# Mutations in a nanobody against UPF0250 protein SAMN02745752_02316

The target is the UPF0250 protein SAMN02745752_02316 from Gammaproteobacteria.

Target sequence: MQKPEANKQADQQNQSAATATSCAAENPPRIEFPCEYPIKVMGAAAPDFKACILDVLVQAETEYLHETVTVVDSKNGRFQSVRITIQAQSADHLSQLHEALRATGRVQMVL

Starting nanobody, numbered sequentially along the chain: DVQLQASGGGSVQAGGSLRLSCVASQNILSGALLGWYRQVPGSQRERVALIHDDSIIYAGSVEGRFTISRDNAKNSIYLQMNNLKPEDSAVYYCRAAIGKSYWGQGTQVTVSS

Here is the predicted structure of the unmutated complex.
Amino acid sequence: MQKPEANKQADQQNQSAATATSCAAENPPRIEFPCEYPIKVMGAAAPDFKACILDVLVQAETEYLHETVTVVDSKNGRFQSVRITIQAQSADHLSQLHEALRATGRVQMVL
Amino acid sequence: DVQLQASGGGSVQAGGSLRLSCVASQNILSGALLGWYRQVPGSQRERVALIHDDSIIYAGSVEGRFTISRDNAKNSIYLQMNNLKPEDSAVYYCRAAIGKSYWGQGTQVTVSS
């Protein structure tokens, strides 16, 4: 019961509880906010893709750890993944950021 | 605390050119998202051009006419504006985002027909 704890906290007090393995918890724990939250944003490779993703973060007032920004190309060069650690303020913040990223029309997946 | 000082605005006739400059008070441009935005009274500030390392994006309305660049040794960001149109008239603001955002004070660009 270690740890962290990816356990969901419900109104029911008898359920809580995760982190060598996520399979140990039936309900993932609540994420404590604010937290450093790594994201991976994938889309079609383009010279402006990284700038586009960073612009979304900045417009959404999402602070990020600038030294964590990396870009990884797919083997055939058709896609890029932008990896960034952000300061996530709440679940709503993450949900709104995901919506903003998808609204660009350039994002295939956000992990 | 980081200060950005924007300059280079002015009045010009349509078809003309201007070059905007923005100087940071500290060496913080490496790794930052750098950009120029513009605003007319009563409207939201809109993105004009952004650069991060070698990744650049332009607003569609300025693509092919404006060029963003930077000189890290001079702590400076530039916007070369060619073939200016009356609809480019606005206050232009530079921005550097690294952890938090820093904004210049703005420089007015006025393009007359």

All structures and binding outcomes described here are computed predictions, and none has been measured.

## Step 1: D53E

Binder D53, in CDR2, forms a salt bridge with target K50. Lengthened to glutamate, it gives a design that comes out far ahead in the prediction, and the mutation is carried forward.

E53 keeps the salt bridge. Binder H52 loses its hydrogen bond to K50 but gains contact with target A51, and binder S55 now meets target D48. The loop may settle differently, though these shifts do not clearly explain so large a gain.

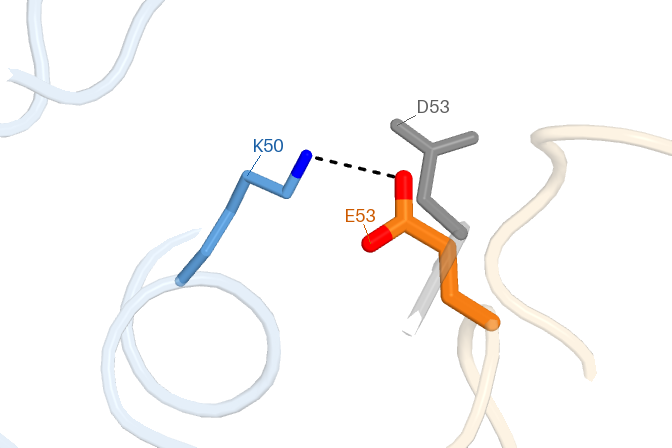
D53E beside target K50, with the old side chain in gray, the new one in orange and the target in blue. In every panel, a dashed line is a polar contact in that particular model; the discussion ignores those that don't recur across predictions.

## Step 2: R95L and I98L

In the binder's CDR3, R95 rests against target V58 and I98 against target H66. With leucine at both positions, the design comes out far ahead in the prediction and becomes the best design so far.

The leucines keep the same partners, and binder framework residue W103 also reaches V58. Leucine plausibly suits a nonpolar valine better than charged arginine does, but neither mutation can be credited alone.

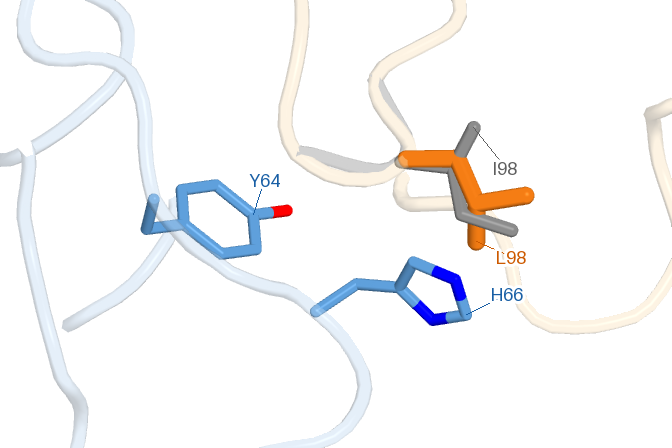
I98L with target Y64 and H66.

## Step 3: E53D and L95D

Aspartate replaces both binder E53, which pairs with target K50, and binder L95, which lies against target V58. The prediction puts this variant far behind, and it is dropped.

Both aspartates only graze their partners, and binder Y37 loses its hydrogen bond to target D55 and its contact with target Q59. A short, charged side chain beside nonpolar V58 is a likely cost, although this step does not separate the mutations.

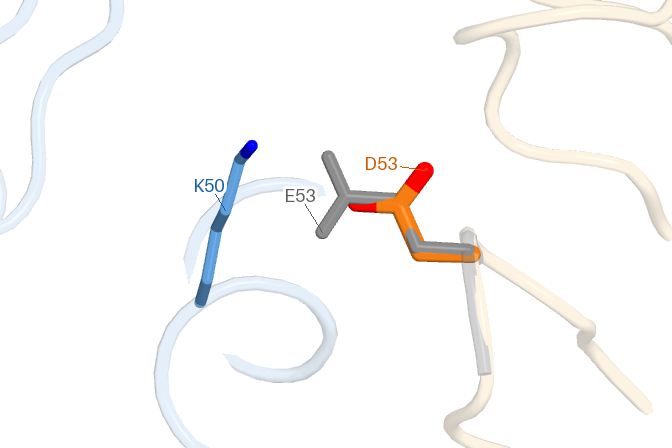
E53D next to target K50.

## Step 4: L33W and L95I

Binder L33, in CDR1, touches target L54, while binder L95 touches target V58. Changed to tryptophan and isoleucine, they come out far behind in the prediction, so both leucines stay.

W33 spreads over target K50, A51 and L54, and I95 still meets V58. The binder's Y37 shifts its packing from target Q59 to D55, and its R45 backbone bonds to Q59. However, target D55 loses its salt bridge with binder R47 and its contact with binder L50. The altered shapes may push the binder out of position along the helix.

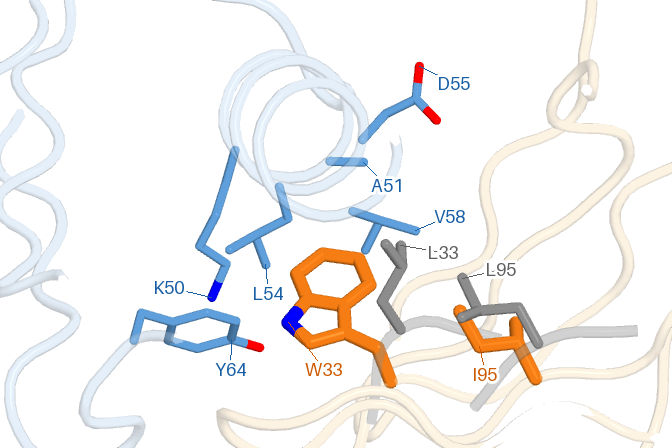
L33W and L95I with target K50, A51, L54, D55, V58 and Y64.

## Step 5: G99I

Binder G99, in CDR3, uses its backbone to hydrogen-bond with target Y64, including that residue's backbone. Isoleucine here comes out far behind in the prediction and is not kept.

I99 touches target L65, but the bonds to Y64 disappear. Glycine, having no side chain, probably allows a close approach or a backbone shape that isoleucine cannot match.

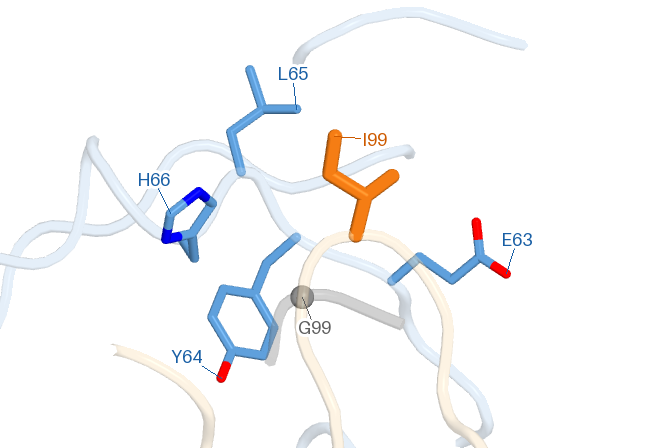
G99I with target E63, Y64, L65 and H66.

## Step 6: S55D and S101L

Binder S55, in CDR2, hydrogen-bonds to the backbone of target P47 and touches target D48, while binder S101, in CDR3, only brushes target V58. The double mutation lands far behind in the prediction and is discarded.

The new aspartate trades those contacts for a salt bridge with target K50. L101 lies against target V58 and E61, and binder G99 loses a hydrogen bond to target Y64. The added contacts apparently fail to repay the lost backbone bonds.

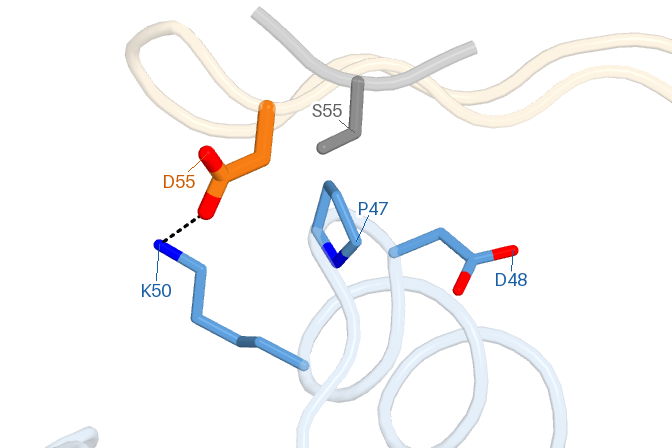
S55D with target P47, D48 and K50.

## Step 7: L33M and S101R

Methionine replaces binder L33, which contacts target L54, and arginine replaces binder S101, at the edge of target V58. This pair comes out behind in the prediction and is set aside.

M33 reaches target L54, D55 and V58, and R101 meets target V58 and E61. Binder Y37 shifts from target Q59 to V58, and binder G99 again loses a bond to target Y64. Bulk at position 101 may disturb CDR3, though L33M could also contribute.

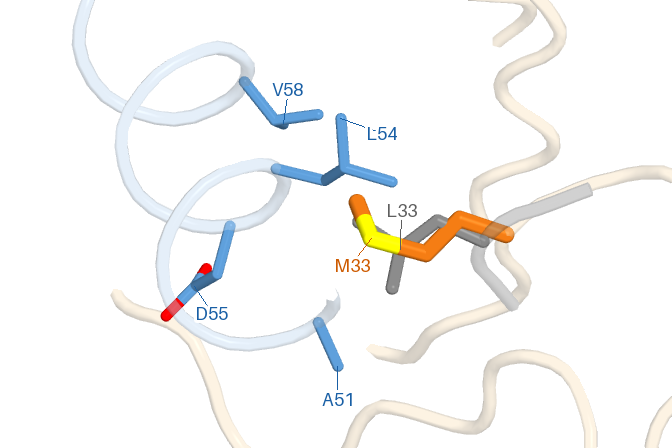
L33M with target A51, L54, D55 and V58.

## Step 8: S101G

This mutation removes the side chain of binder S101, which scarcely reaches target V58. The result is about level with the best design so far in the prediction, and serine stays. G101 has no lasting target contact, suggesting that the serine contributes little.

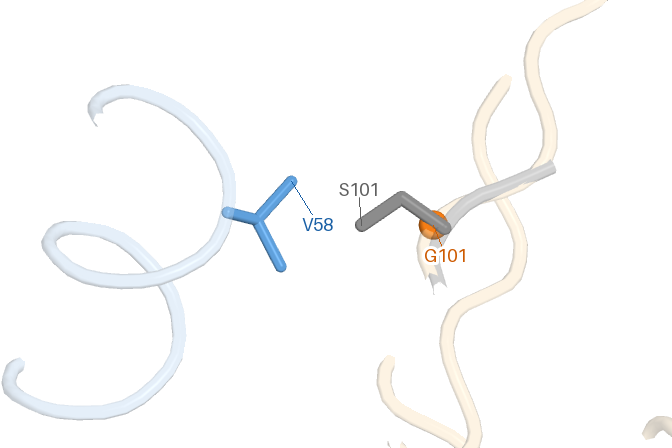
S101G near target V58.

## Step 9: S55T

Binder S55, bonded to the backbone of target P47 and touching target D48, becomes threonine. The prediction places it neither ahead nor behind, so serine is retained.

T55 keeps both contacts, although binder I57 loses touch with target C52. The shared hydroxyl group probably lets either residue serve.

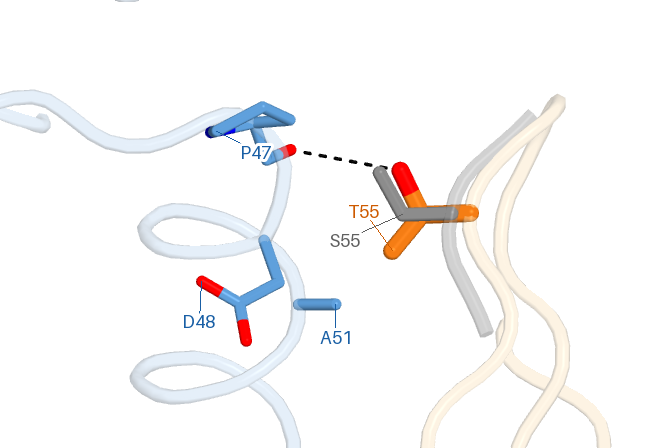
S55T with target P47, D48 and A51.

## Step 10: H52Y and E53D

In the binder's CDR2, H52 lies across target K50, A51 and L54, and E53 pairs with K50. Tyrosine and aspartate together come out about even in the prediction and are not adopted.

Y52 covers the same residues and D53 keeps the salt bridge, so a ring and an acid seem sufficient here.

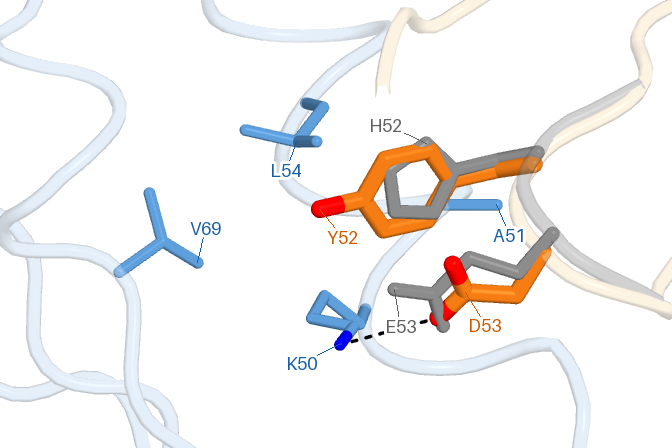
H52Y and E53D with target K50, A51, L54 and V69.

## Step 11: S55F and G99V

Binder S55 and G99 hydrogen-bond to the target backbone at P47 and Y64, respectively. With phenylalanine and valine in their places, the design falls far behind in the prediction and is dropped.

The binder cannot be placed reliably, so no new contacts can be described. Losing both the hydroxyl and the glycine may loosen opposite ends of the interface.

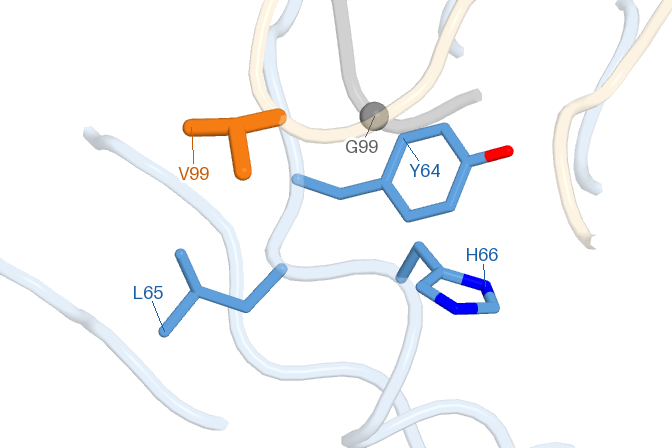
G99V with target Y64, L65 and H66.

## Step 12: L95F

Binder L95, against target V58, is enlarged to phenylalanine. The two designs come out roughly level in the prediction, and leucine remains.

F95 still contacts V58, while binder L33 adds contacts with target A51 and D55. The site appears to accept a larger nonpolar group without rewarding it.

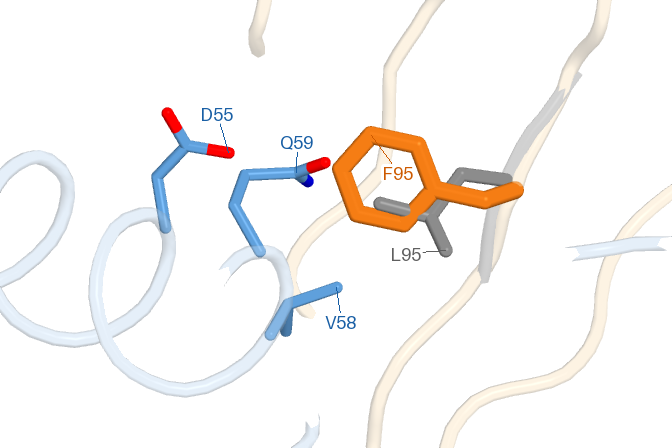
L95F with target D55, V58 and Q59, the old binder laid onto the new pose.

## Step 13: K100R

Binder K100, in CDR3, rests against target E63. Arginine leaves the prediction essentially unchanged and is not carried forward.

R100 keeps the contact and adds a salt bridge to E63. The pairing may gain little because both charges give up favorable interactions with water.

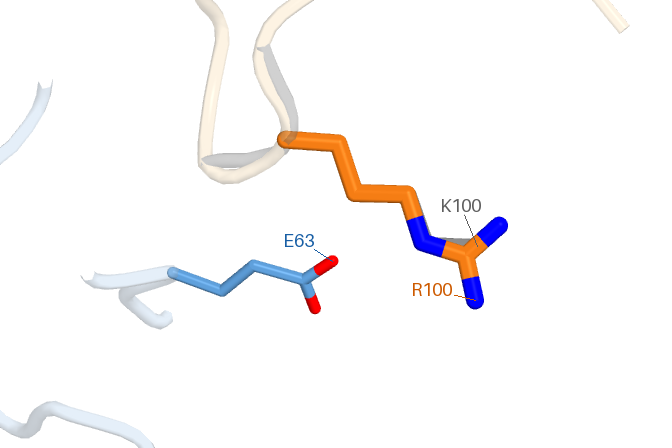
K100R beside target E63.

## Step 14: E53D

Binder E53, the salt-bridge partner of target K50, returns to aspartate on its own. In the prediction it comes out about even with the best design so far, which keeps glutamate.

D53 preserves the salt bridge. This points to L95D, alone or in combination, as the problem in step 3. It also suggests that glutamate's advantage in step 1 depends on the surrounding sequence.

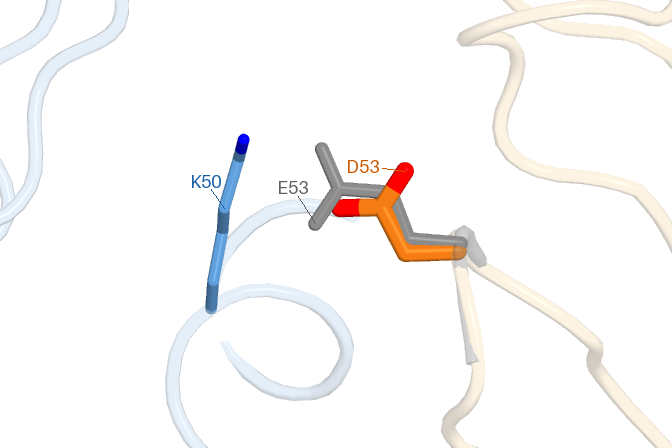
E53D with target K50.

## Step 15: G99F

Phenylalanine replaces binder G99, whose backbone bonds to target Y64. The variant comes out far behind in the prediction, and glycine stays.

F99 only skims target E63 and Y64, and the backbone bonds are gone. New hydrogen bonds from CDR2 to target K50 and A51 apparently do not compensate. As with isoleucine, a side chain seems to obstruct the backbone pairing.

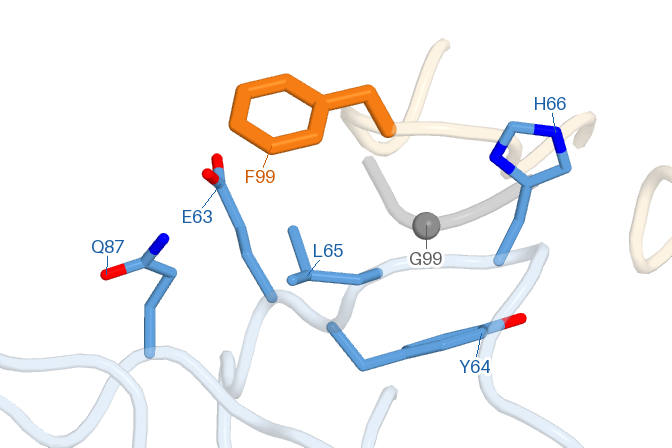
G99F with target E63, Y64, L65, H66 and Q87.

## Step 16: L50M and E53R

In CDR2, binder L50 touches target D55 and binder E53 pairs with target K50. Methionine and arginine put the design far behind in the prediction, and neither is kept.

M50 retains D55 and adds target A51, but R53 finds no stable partner and binder I57 loses target D48. Reversing the charge beside positive K50 is the likelier cause, though it is not tested alone.

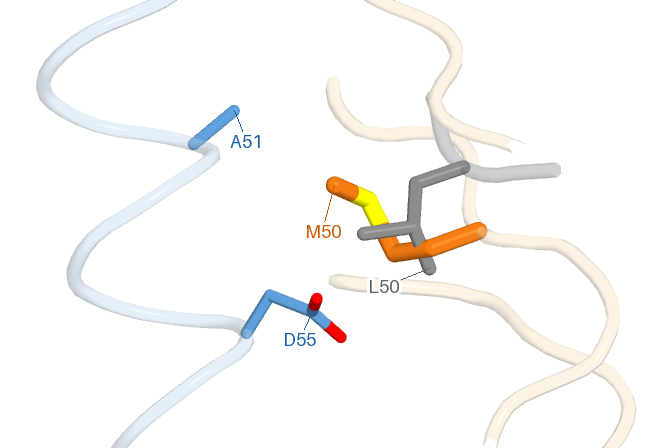
L50M with target A51 and D55.

## Step 17: K100L

Binder K100, in contact with target E63, becomes uncharged leucine. The prediction is close to a tie, so lysine remains. L100 still rests against E63, suggesting that charge matters little at this position.

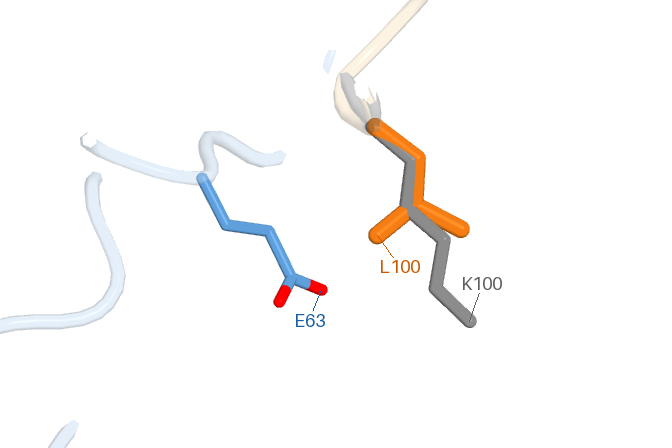
K100L beside target E63.

## Step 18: I57W

Binder I57, in CDR2, fits against target D48, A51 and C52. Tryptophan comes out behind in the prediction and is not retained.

W57 touches and hydrogen-bonds to D48 but loses A51 and C52, while binder L33 gains target A51 and D55. The rigid ring probably fits this patch less well than an aliphatic chain.

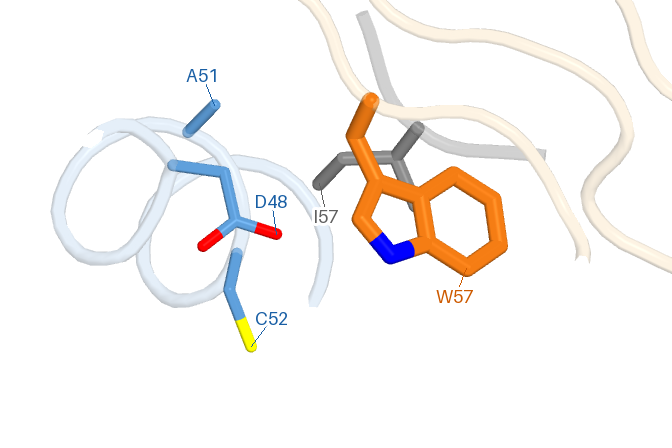
I57W with target D48, A51 and C52.

## Step 19: I57M

Methionine replaces binder I57 against target D48, A51 and C52. This variant finishes about level in the prediction, and isoleucine stays.

M57 keeps the same partners, and binder L33 adds target A51. A flexible nonpolar chain can presumably follow the surface as isoleucine does.

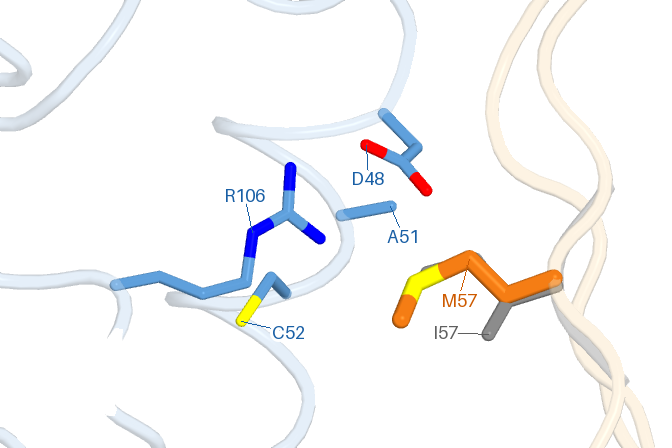
I57M with target D48, A51, C52 and R106.

## The final design and what the target favors

The best design overall carries D53E, R95L and I98L, and comes out far ahead of the start in the prediction, with a confidently modelled interface.

Final sequence: DVQLQASGGGSVQAGGSLRLSCVASQNILSGALLGWYRQVPGSQRERVALIHEDSIIYAGSVEGRFTISRDNAKNSIYLQMNNLKPEDSAVYYCLAALGKSYWGQGTQVTVSS

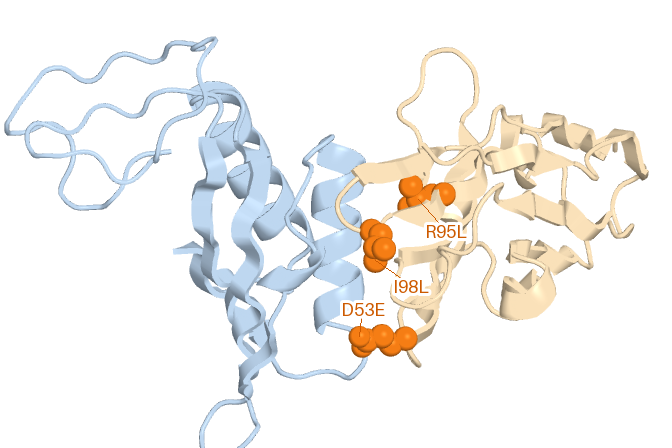
The whole final complex, with the target in pale blue, the binder in pale orange and the side chains that differ from the start as orange spheres.

The predictions favor nonpolar cover for the target helix, with binder L33 on target L54, and binder W103 and leucine or phenylalanine at 95 on target V58. Target D55 is held by a salt bridge from binder R47, a hydrogen bond from binder Y37 and contact with binder L50.

In CDR2, they favor histidine or tyrosine at 52, an acid at 53 for target K50, a small hydroxyl residue at 55 for the backbone of target P47, and isoleucine or methionine at 57. In CDR3, they favor glycine at 99 for backbone pairing with target Y64, alongside L98 on target H66. Binder position 100 tolerates lysine, arginine or leucine, and 101 tolerates serine or glycine.

The predictions argue most directly against replacing binder G99 with a bulky residue or placing tryptophan at 57. On the weaker evidence of paired mutations, they also disfavor arginine at 53, aspartate or isoleucine at 95, aspartate or phenylalanine at 55, tryptophan or methionine at 33, and large residues at 101. Extra side-chain contacts bring no predicted benefit here when they cost existing backbone hydrogen bonds or salt bridges.